# Recognition of a DUF3764 protein by a nanobody

The site on this DUF3764 domain-containing protein from Synechococcales posed a problem of mixed chemistry. Its helices set acidic and basic side chains close together, while adjoining loops and strands offered nonpolar groups and exposed backbone. A nanobody had to cover the nonpolar surface without stranding polar groups away from water or a partner.

Target sequence: MLLTEVVTLSISNNWDEWVQIFDSKETSELHDRYAMQVLFRGVSPKDPKQVVVIIQAPEGATEQFLRDNREYVESNGAVMDSVNTSIWIG

Starting nanobody: QVQLVESGGGMVQPGGSLRLSCAASGFDLSISYSSWVRRAPGKGPEWVSTISPDGDETNYADSVKGRFTISRDNAKNTLYLQMNSLKPEDTALYYCAAFFRRDNTFHWGQGTQVTVSS

Residues are numbered sequentially along each chain, without an antibody numbering scheme. All structures, and every gain, loss or unchanged result, were computed rather than measured.

## 1. N59S

The CDR2 substitution N59S lowered predicted affinity relative to the starting design. The binder's Asn59 had rested against target Arg33 and Tyr34 and hydrogen-bonded to the tyrosine. Serine still touched Tyr34 and bonded to the backbone of Arg33, but gave up the tyrosine hydrogen bond and the arginine packing, probably for lack of reach. Asparagine was retained.

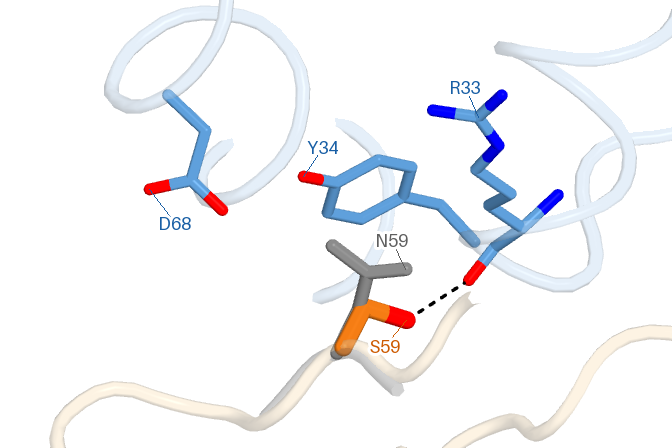
N59S beside target Arg33, Tyr34 and Asp68, with the old side chain in gray, the new one in orange and target residues in blue. Throughout, dashed lines are the polar contacts of just the one model drawn; the text follows the consensus of the predictions, so the two can differ.

## 2. N104K

N104K, in CDR3, gave a predicted gain and became the best design so far. Both residues made a backbone hydrogen bond with target Gln37. The difference appeared nearby, where the binder's Arg101 acquired a hydrogen bond to target Ser28, suggesting that lysine acted indirectly through the arrangement of the loop.

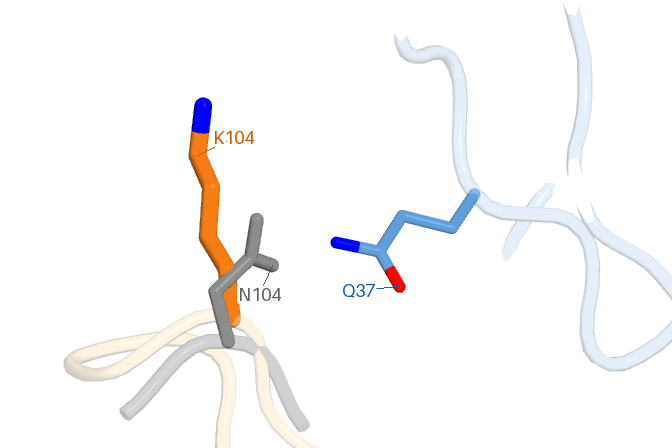
N104K beside target Gln37.

## 3. Y33D

With Y33D in CDR1, predicted affinity fell steeply. The binder's Tyr33 had lain against target Asp32 and Arg33, whereas the variant could not be placed reliably. Aspartate removed a broad packing surface and may also have been repelled by Asp32.

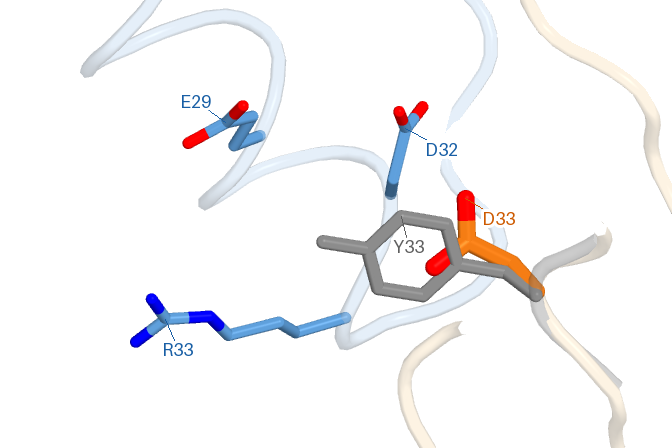
Y33D overlaid on the earlier pose, with target Glu29, Asp32 and Arg33.

## 4. T50S, N59T and R101Q

Combining T50S and N59T in CDR2 with R101Q in CDR3 produced a large predicted loss. The binder's Ser50 kept threonine's hydrogen bond to the backbone of target Arg33, but both it and binder Glu57 lacked the former packing on that residue. Thr59 still touched target Tyr34 while its hydrogen bond shifted to the Arg33 backbone.

The binder's Arg101 had hydrogen-bonded to target Ser28 and formed a salt bridge with Asp32, and neutral glutamine scarcely reached either. The loss could not be assigned to any one substitution.

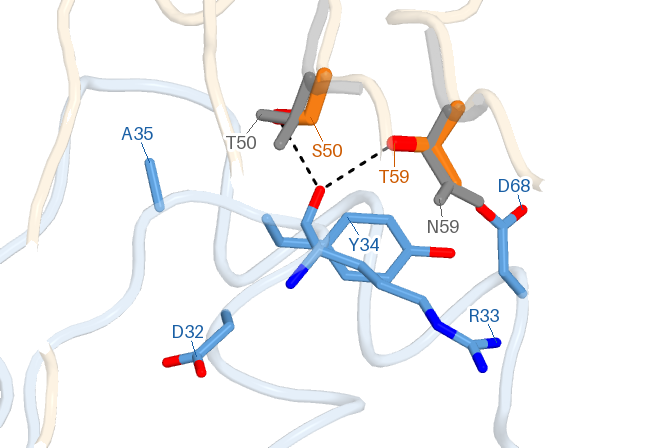
T50S and N59T with target Asp32, Arg33, Tyr34, Ala35 and Asp68.

## 5. S35R, E57Y and N59T

A variant carrying S35R in CDR1 with E57Y and N59T in CDR2 scored far below the best design so far, and its binding geometry was uncertain. Beforehand, binder Ser35 had grazed target Ala35, Glu57 had paired with target Arg33, and Asn59 had bonded to target Tyr34. Crowding by the long arginine was one possible cause, inseparable here from the CDR2 changes.

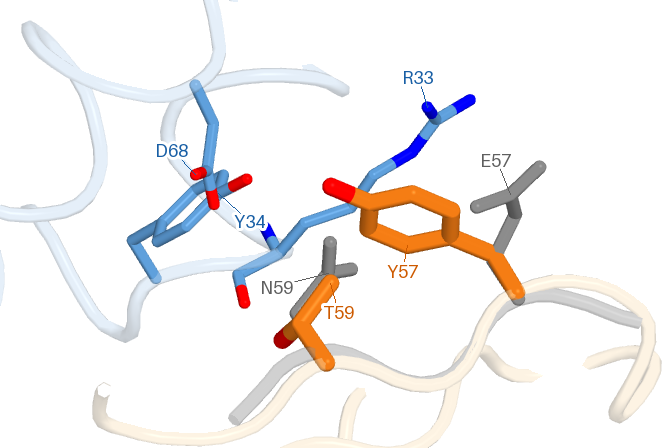
E57Y and N59T superimposed on the earlier pose, near target Arg33, Tyr34 and Asp68.

## 6. S35R, F99Y and R101K

Predicted affinity was much lower when S35R accompanied the CDR3 substitutions F99Y and R101K. No dependable complex emerged. The binder's Phe99 had packed on target Gln37, and Arg101 had engaged target Ser28 and Asp32. Their replacements preserved the ring and the charge, which cast suspicion on S35R, although it was never tested alone.

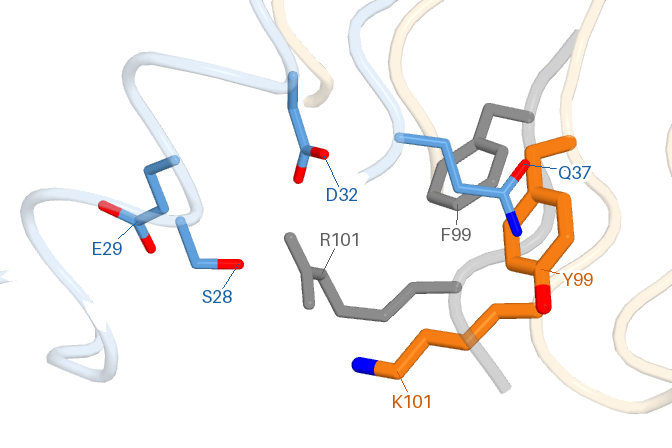
R101K and F99Y laid onto the earlier pose, with target Ser28, Glu29, Asp32 and Gln37.

## 7. F106H

F106H, in CDR3, left predicted affinity essentially unchanged. Phenylalanine had contacted target Leu2 and Ala35, while histidine contacted Leu2 and Gln37. A smaller, more polar ring apparently served about as well, but the substitution was not carried forward.

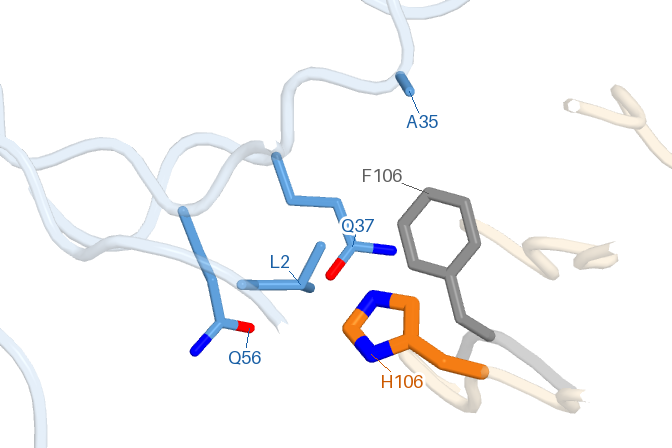
F106H among target Leu2, Ala35, Gln37 and Gln56.

## 8. T50N

The CDR2 substitution T50N brought a large predicted loss. The binder's Thr50 had packed against target Arg33 and hydrogen-bonded to its backbone. Asparagine can also form hydrogen bonds, yet the variant had no well-defined placement, suggesting that size and shape mattered beyond polarity.

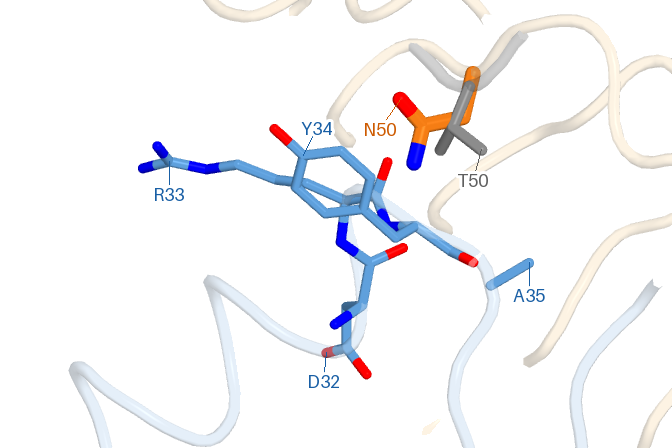
T50N overlaid on the earlier pose, beside target Asp32 through Ala35.

## 9. Y33Q

Y33Q scored far below the best design so far. The CDR1 tyrosine's packing on target Asp32 and Arg33 gave way to an uncertain binding mode. Since neutral glutamine fared as poorly as aspartate, removal of the aromatic ring explained both rounds better than charge repulsion did.

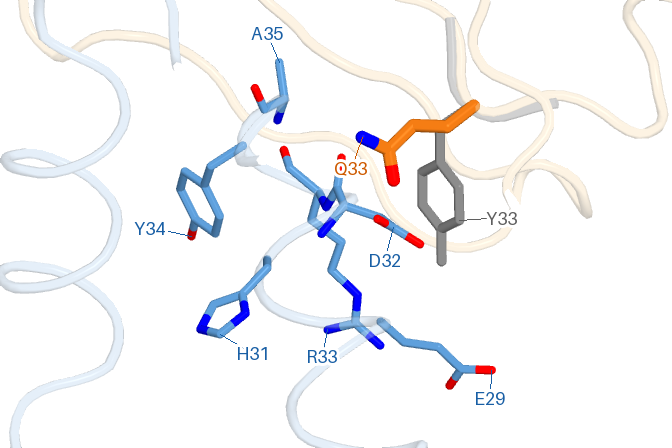
Y33Q set on the earlier pose, with target residues including Glu29, Asp32 and Arg33.

## 10. T50Y

Predicted affinity fell sharply with T50Y. Threonine had fitted against target Arg33 and its backbone, but no trustworthy contacts could be assigned to tyrosine. The ring may have been too bulky for so close an approach to the helix.

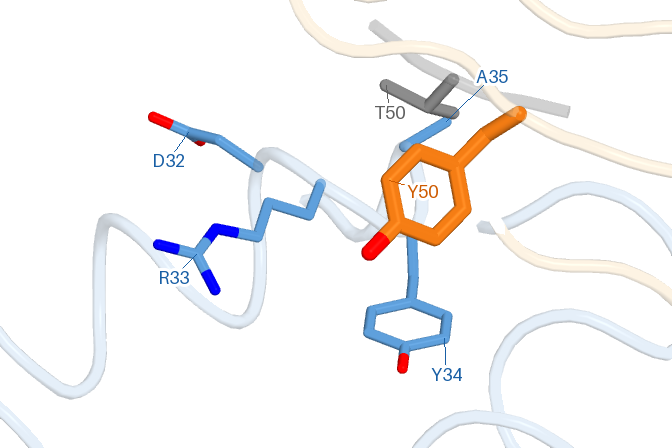
T50Y with target Asp32, Arg33, Tyr34 and Ala35.

## 11. S34N, E57A and K104N

Together, S34N in CDR1, E57A in CDR2 and the reversion K104N raised predicted affinity, and all were carried forward. Binder position 34 had no persistent target contact before or after. Ala57 still packed against target Arg33 despite losing glutamate's salt bridge, and Asn104 kept the backbone bond to target Gln37. Elsewhere, binder Phe99 gained packing on target Asp32, while Arg101 lost a hydrogen bond to target Ser28.

An exposed salt bridge often barely repays the cost of desolvating its charges, which may be why this one was dispensable. The contacts did not establish which substitution supplied the gain.

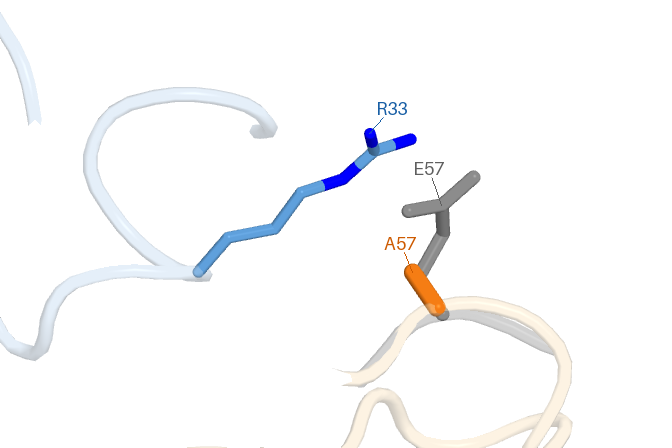
E57A beside target Arg33.

## 12. T50Q

On this new background, T50Q caused a large predicted loss. Threonine's packing and backbone hydrogen bond at target Arg33 had no reliable counterpart, as the variant's position was unresolved. A longer, more flexible amide seemed to fit no better than asparagine had.

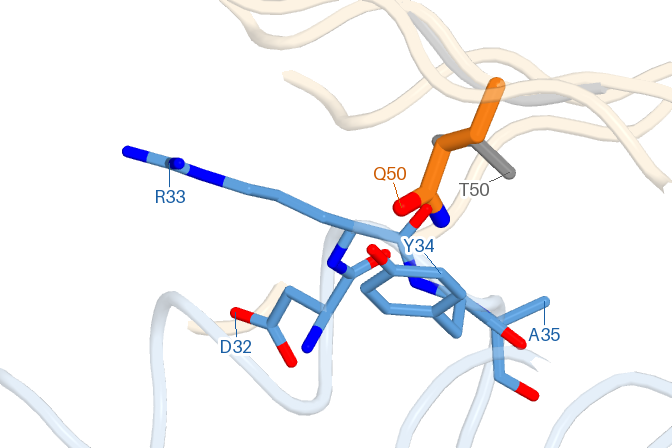
T50Q superimposed on the earlier pose, near target Asp32 through Ala35.

## 13. N104K

Predicted affinity rose when N104K was reintroduced, making this the best design so far. The backbone bond to target Gln37 persisted, binder Arg101 regained its hydrogen bond to target Ser28, and framework Pro45 added packing on target Leu3. The Ser28 bond had now come and gone with lysine in rounds 2, 11 and 13, supporting an indirect effect on CDR3.

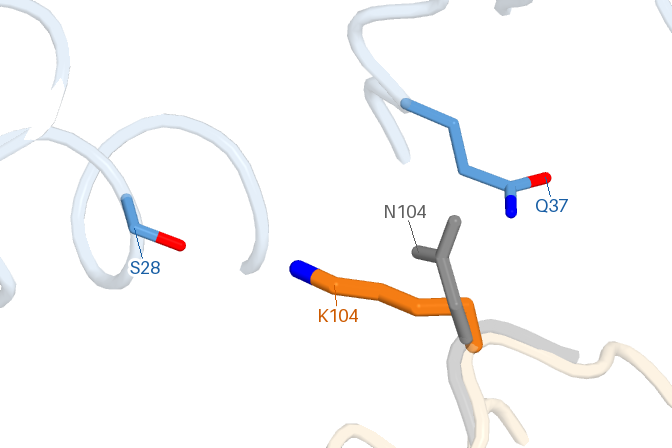
N104K with target Ser28 and Gln37.

## 14. T50D

T50D left predicted affinity far lower. In the best design so far, Thr50 packed on target Arg33 without the earlier hydrogen bond, and with aspartate the complex could not be modelled confidently. Despite the nearby arginine, a carboxylate was probably ill-shaped for the space and costly to bury.

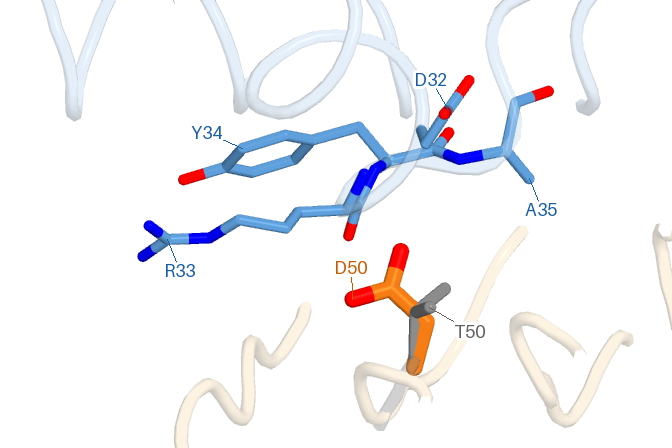
T50D laid onto the earlier pose, with target Asp32 through Ala35.

## 15. R101T

The CDR3 substitution R101T gave a predicted loss. Arginine had supplied a hydrogen bond to target Ser28 and a salt bridge to Asp32, whereas threonine only brushed Asp32. Made in isolation, this change suggested that arginine's reach and charge were useful here.

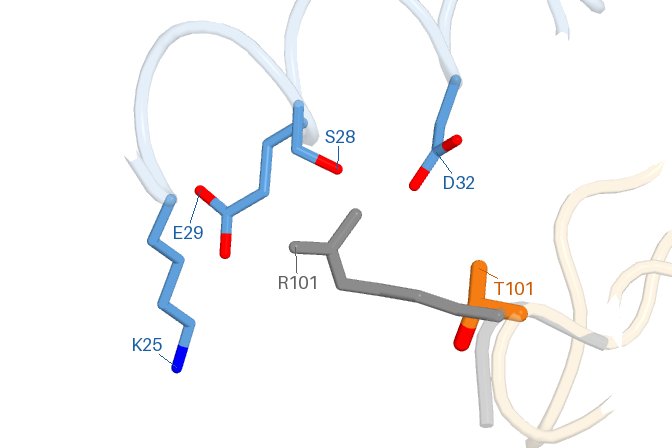
R101T facing target Lys25, Ser28, Glu29 and Asp32.

## 16. S35F, N59E and F99H

The combination of S35F, N59E and F99H, one in each CDR, scored far below the best design so far. Binder Phe35 packed on target Ala35, which serine had hardly touched. Glu59 kept asparagine's packing and its bond to target Tyr34 and formed a salt bridge with Arg33, but sat near the like charge of target Asp68. His99 exchanged packing on target Asp32 and Gln37 for a hydrogen bond to Gln37.

Binder Arg101 gained packing on Asp32, while framework Pro45 and Asp62 lost theirs on target Leu3 and Gln64, respectively. Repulsion and lost packing may have outweighed the new contacts, though the individual effects were not separated.

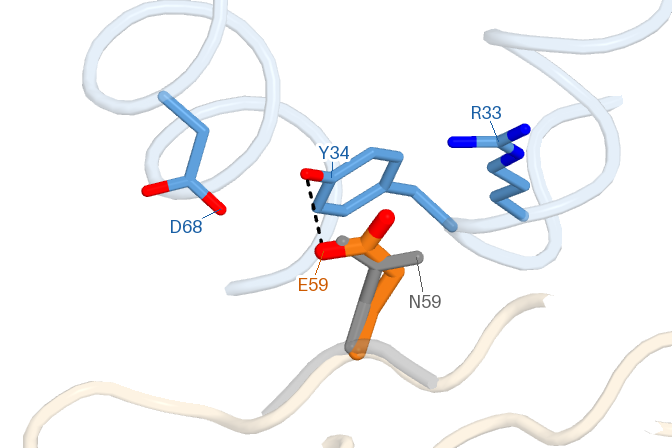
N59E with target Arg33, Tyr34 and Asp68.

## 17. T50E

A steep predicted loss followed T50E. Where threonine had rested on target Arg33, glutamate yielded no credible arrangement. Acids, amides and an aromatic ring had all fared badly here, pointing to limited room as the shared cause.

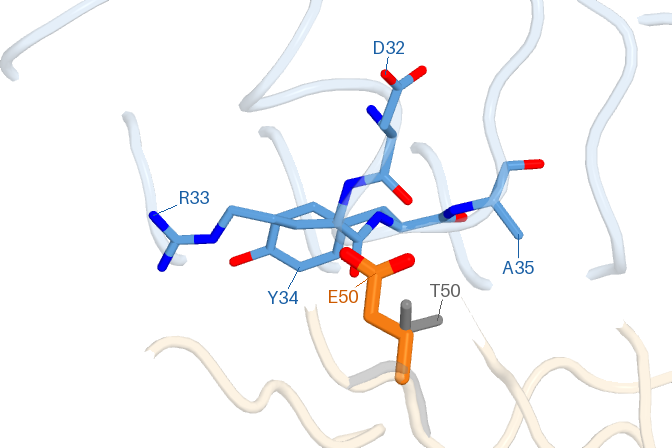
T50E overlaid on the earlier pose, beside target Asp32 through Ala35.

## 18. N59W, F99N and K104S

With N59W in CDR2 and F99N and K104S in CDR3, predicted affinity was much lower, and the new contacts could not be defined. Binder Asn59 had hydrogen-bonded to target Arg33 and Tyr34, Phe99 had covered target Asp32 and Gln37, and Lys104 had made a backbone bond with Gln37. Tryptophan's bulk, the missing phenyl ring or a rearranged CDR3 could each have contributed.

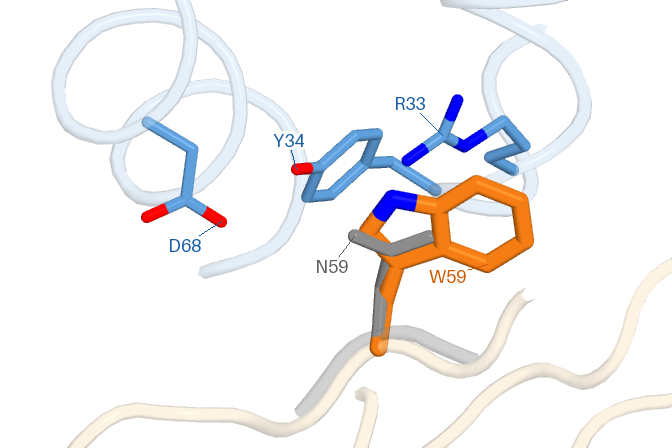
N59W set on the earlier pose, near target Arg33, Tyr34 and Asp68.

## What the target asks of a binder

The best design overall came from round 13 and differed from the start by S34N, E57A and N104K. It scored far above the starting nanobody, with a confidently predicted interface.

Final nanobody: QVQLVESGGGMVQPGGSLRLSCAASGFDLSISYNSWVRRAPGKGPEWVSTISPDGDATNYADSVKGRFTISRDNAKNTLYLQMNSLKPEDTALYYCAAFFRRDKTFHWGQGTQVTVSS

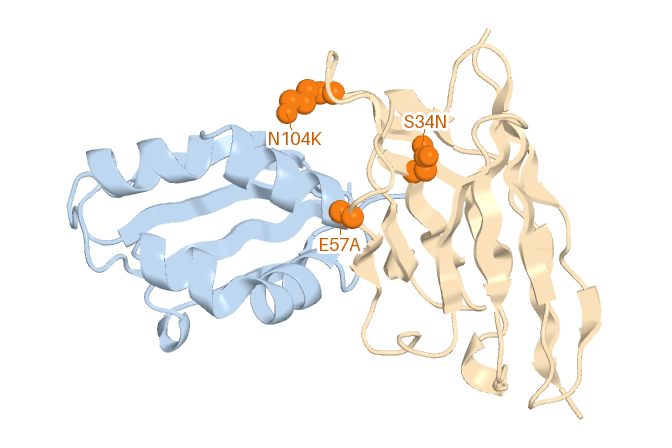
The final complex, with the target in pale blue, the binder in pale orange and side chains that differ from the start as orange spheres.

Much of the modelled interface rested on framework residues that were never varied. Binder Val37, Pro45, Trp47, Tyr95 and Trp108 covered the target's N-terminus and the region around Pro58, with backbone hydrogen bonds to target Glu59. Binder Asp62 and Lys65 paired with target Arg67 and Asp68.

Around target Asp32 and Arg33, the predictions favored an aromatic ring at binder position 33, compact threonine at 50, a neutral hydrogen-bonding asparagine at 59 and a long, cationic arginine at 101. They also favored lysine at 104, apparently for its influence on the loop. Phenylalanine and histidine served similarly at 106, and Asn34 and Ala57 were favored as a pair. Support for small Ser35 and nonpolar Phe99 came only from combined substitutions.

The predictions weighed most clearly against larger or acidic residues at binder position 50, removal of the ring at 33, and shorter side chains at 59 or 101. They did not consistently reward a salt bridge to target Arg33, since the best design packed closely around that residue without one.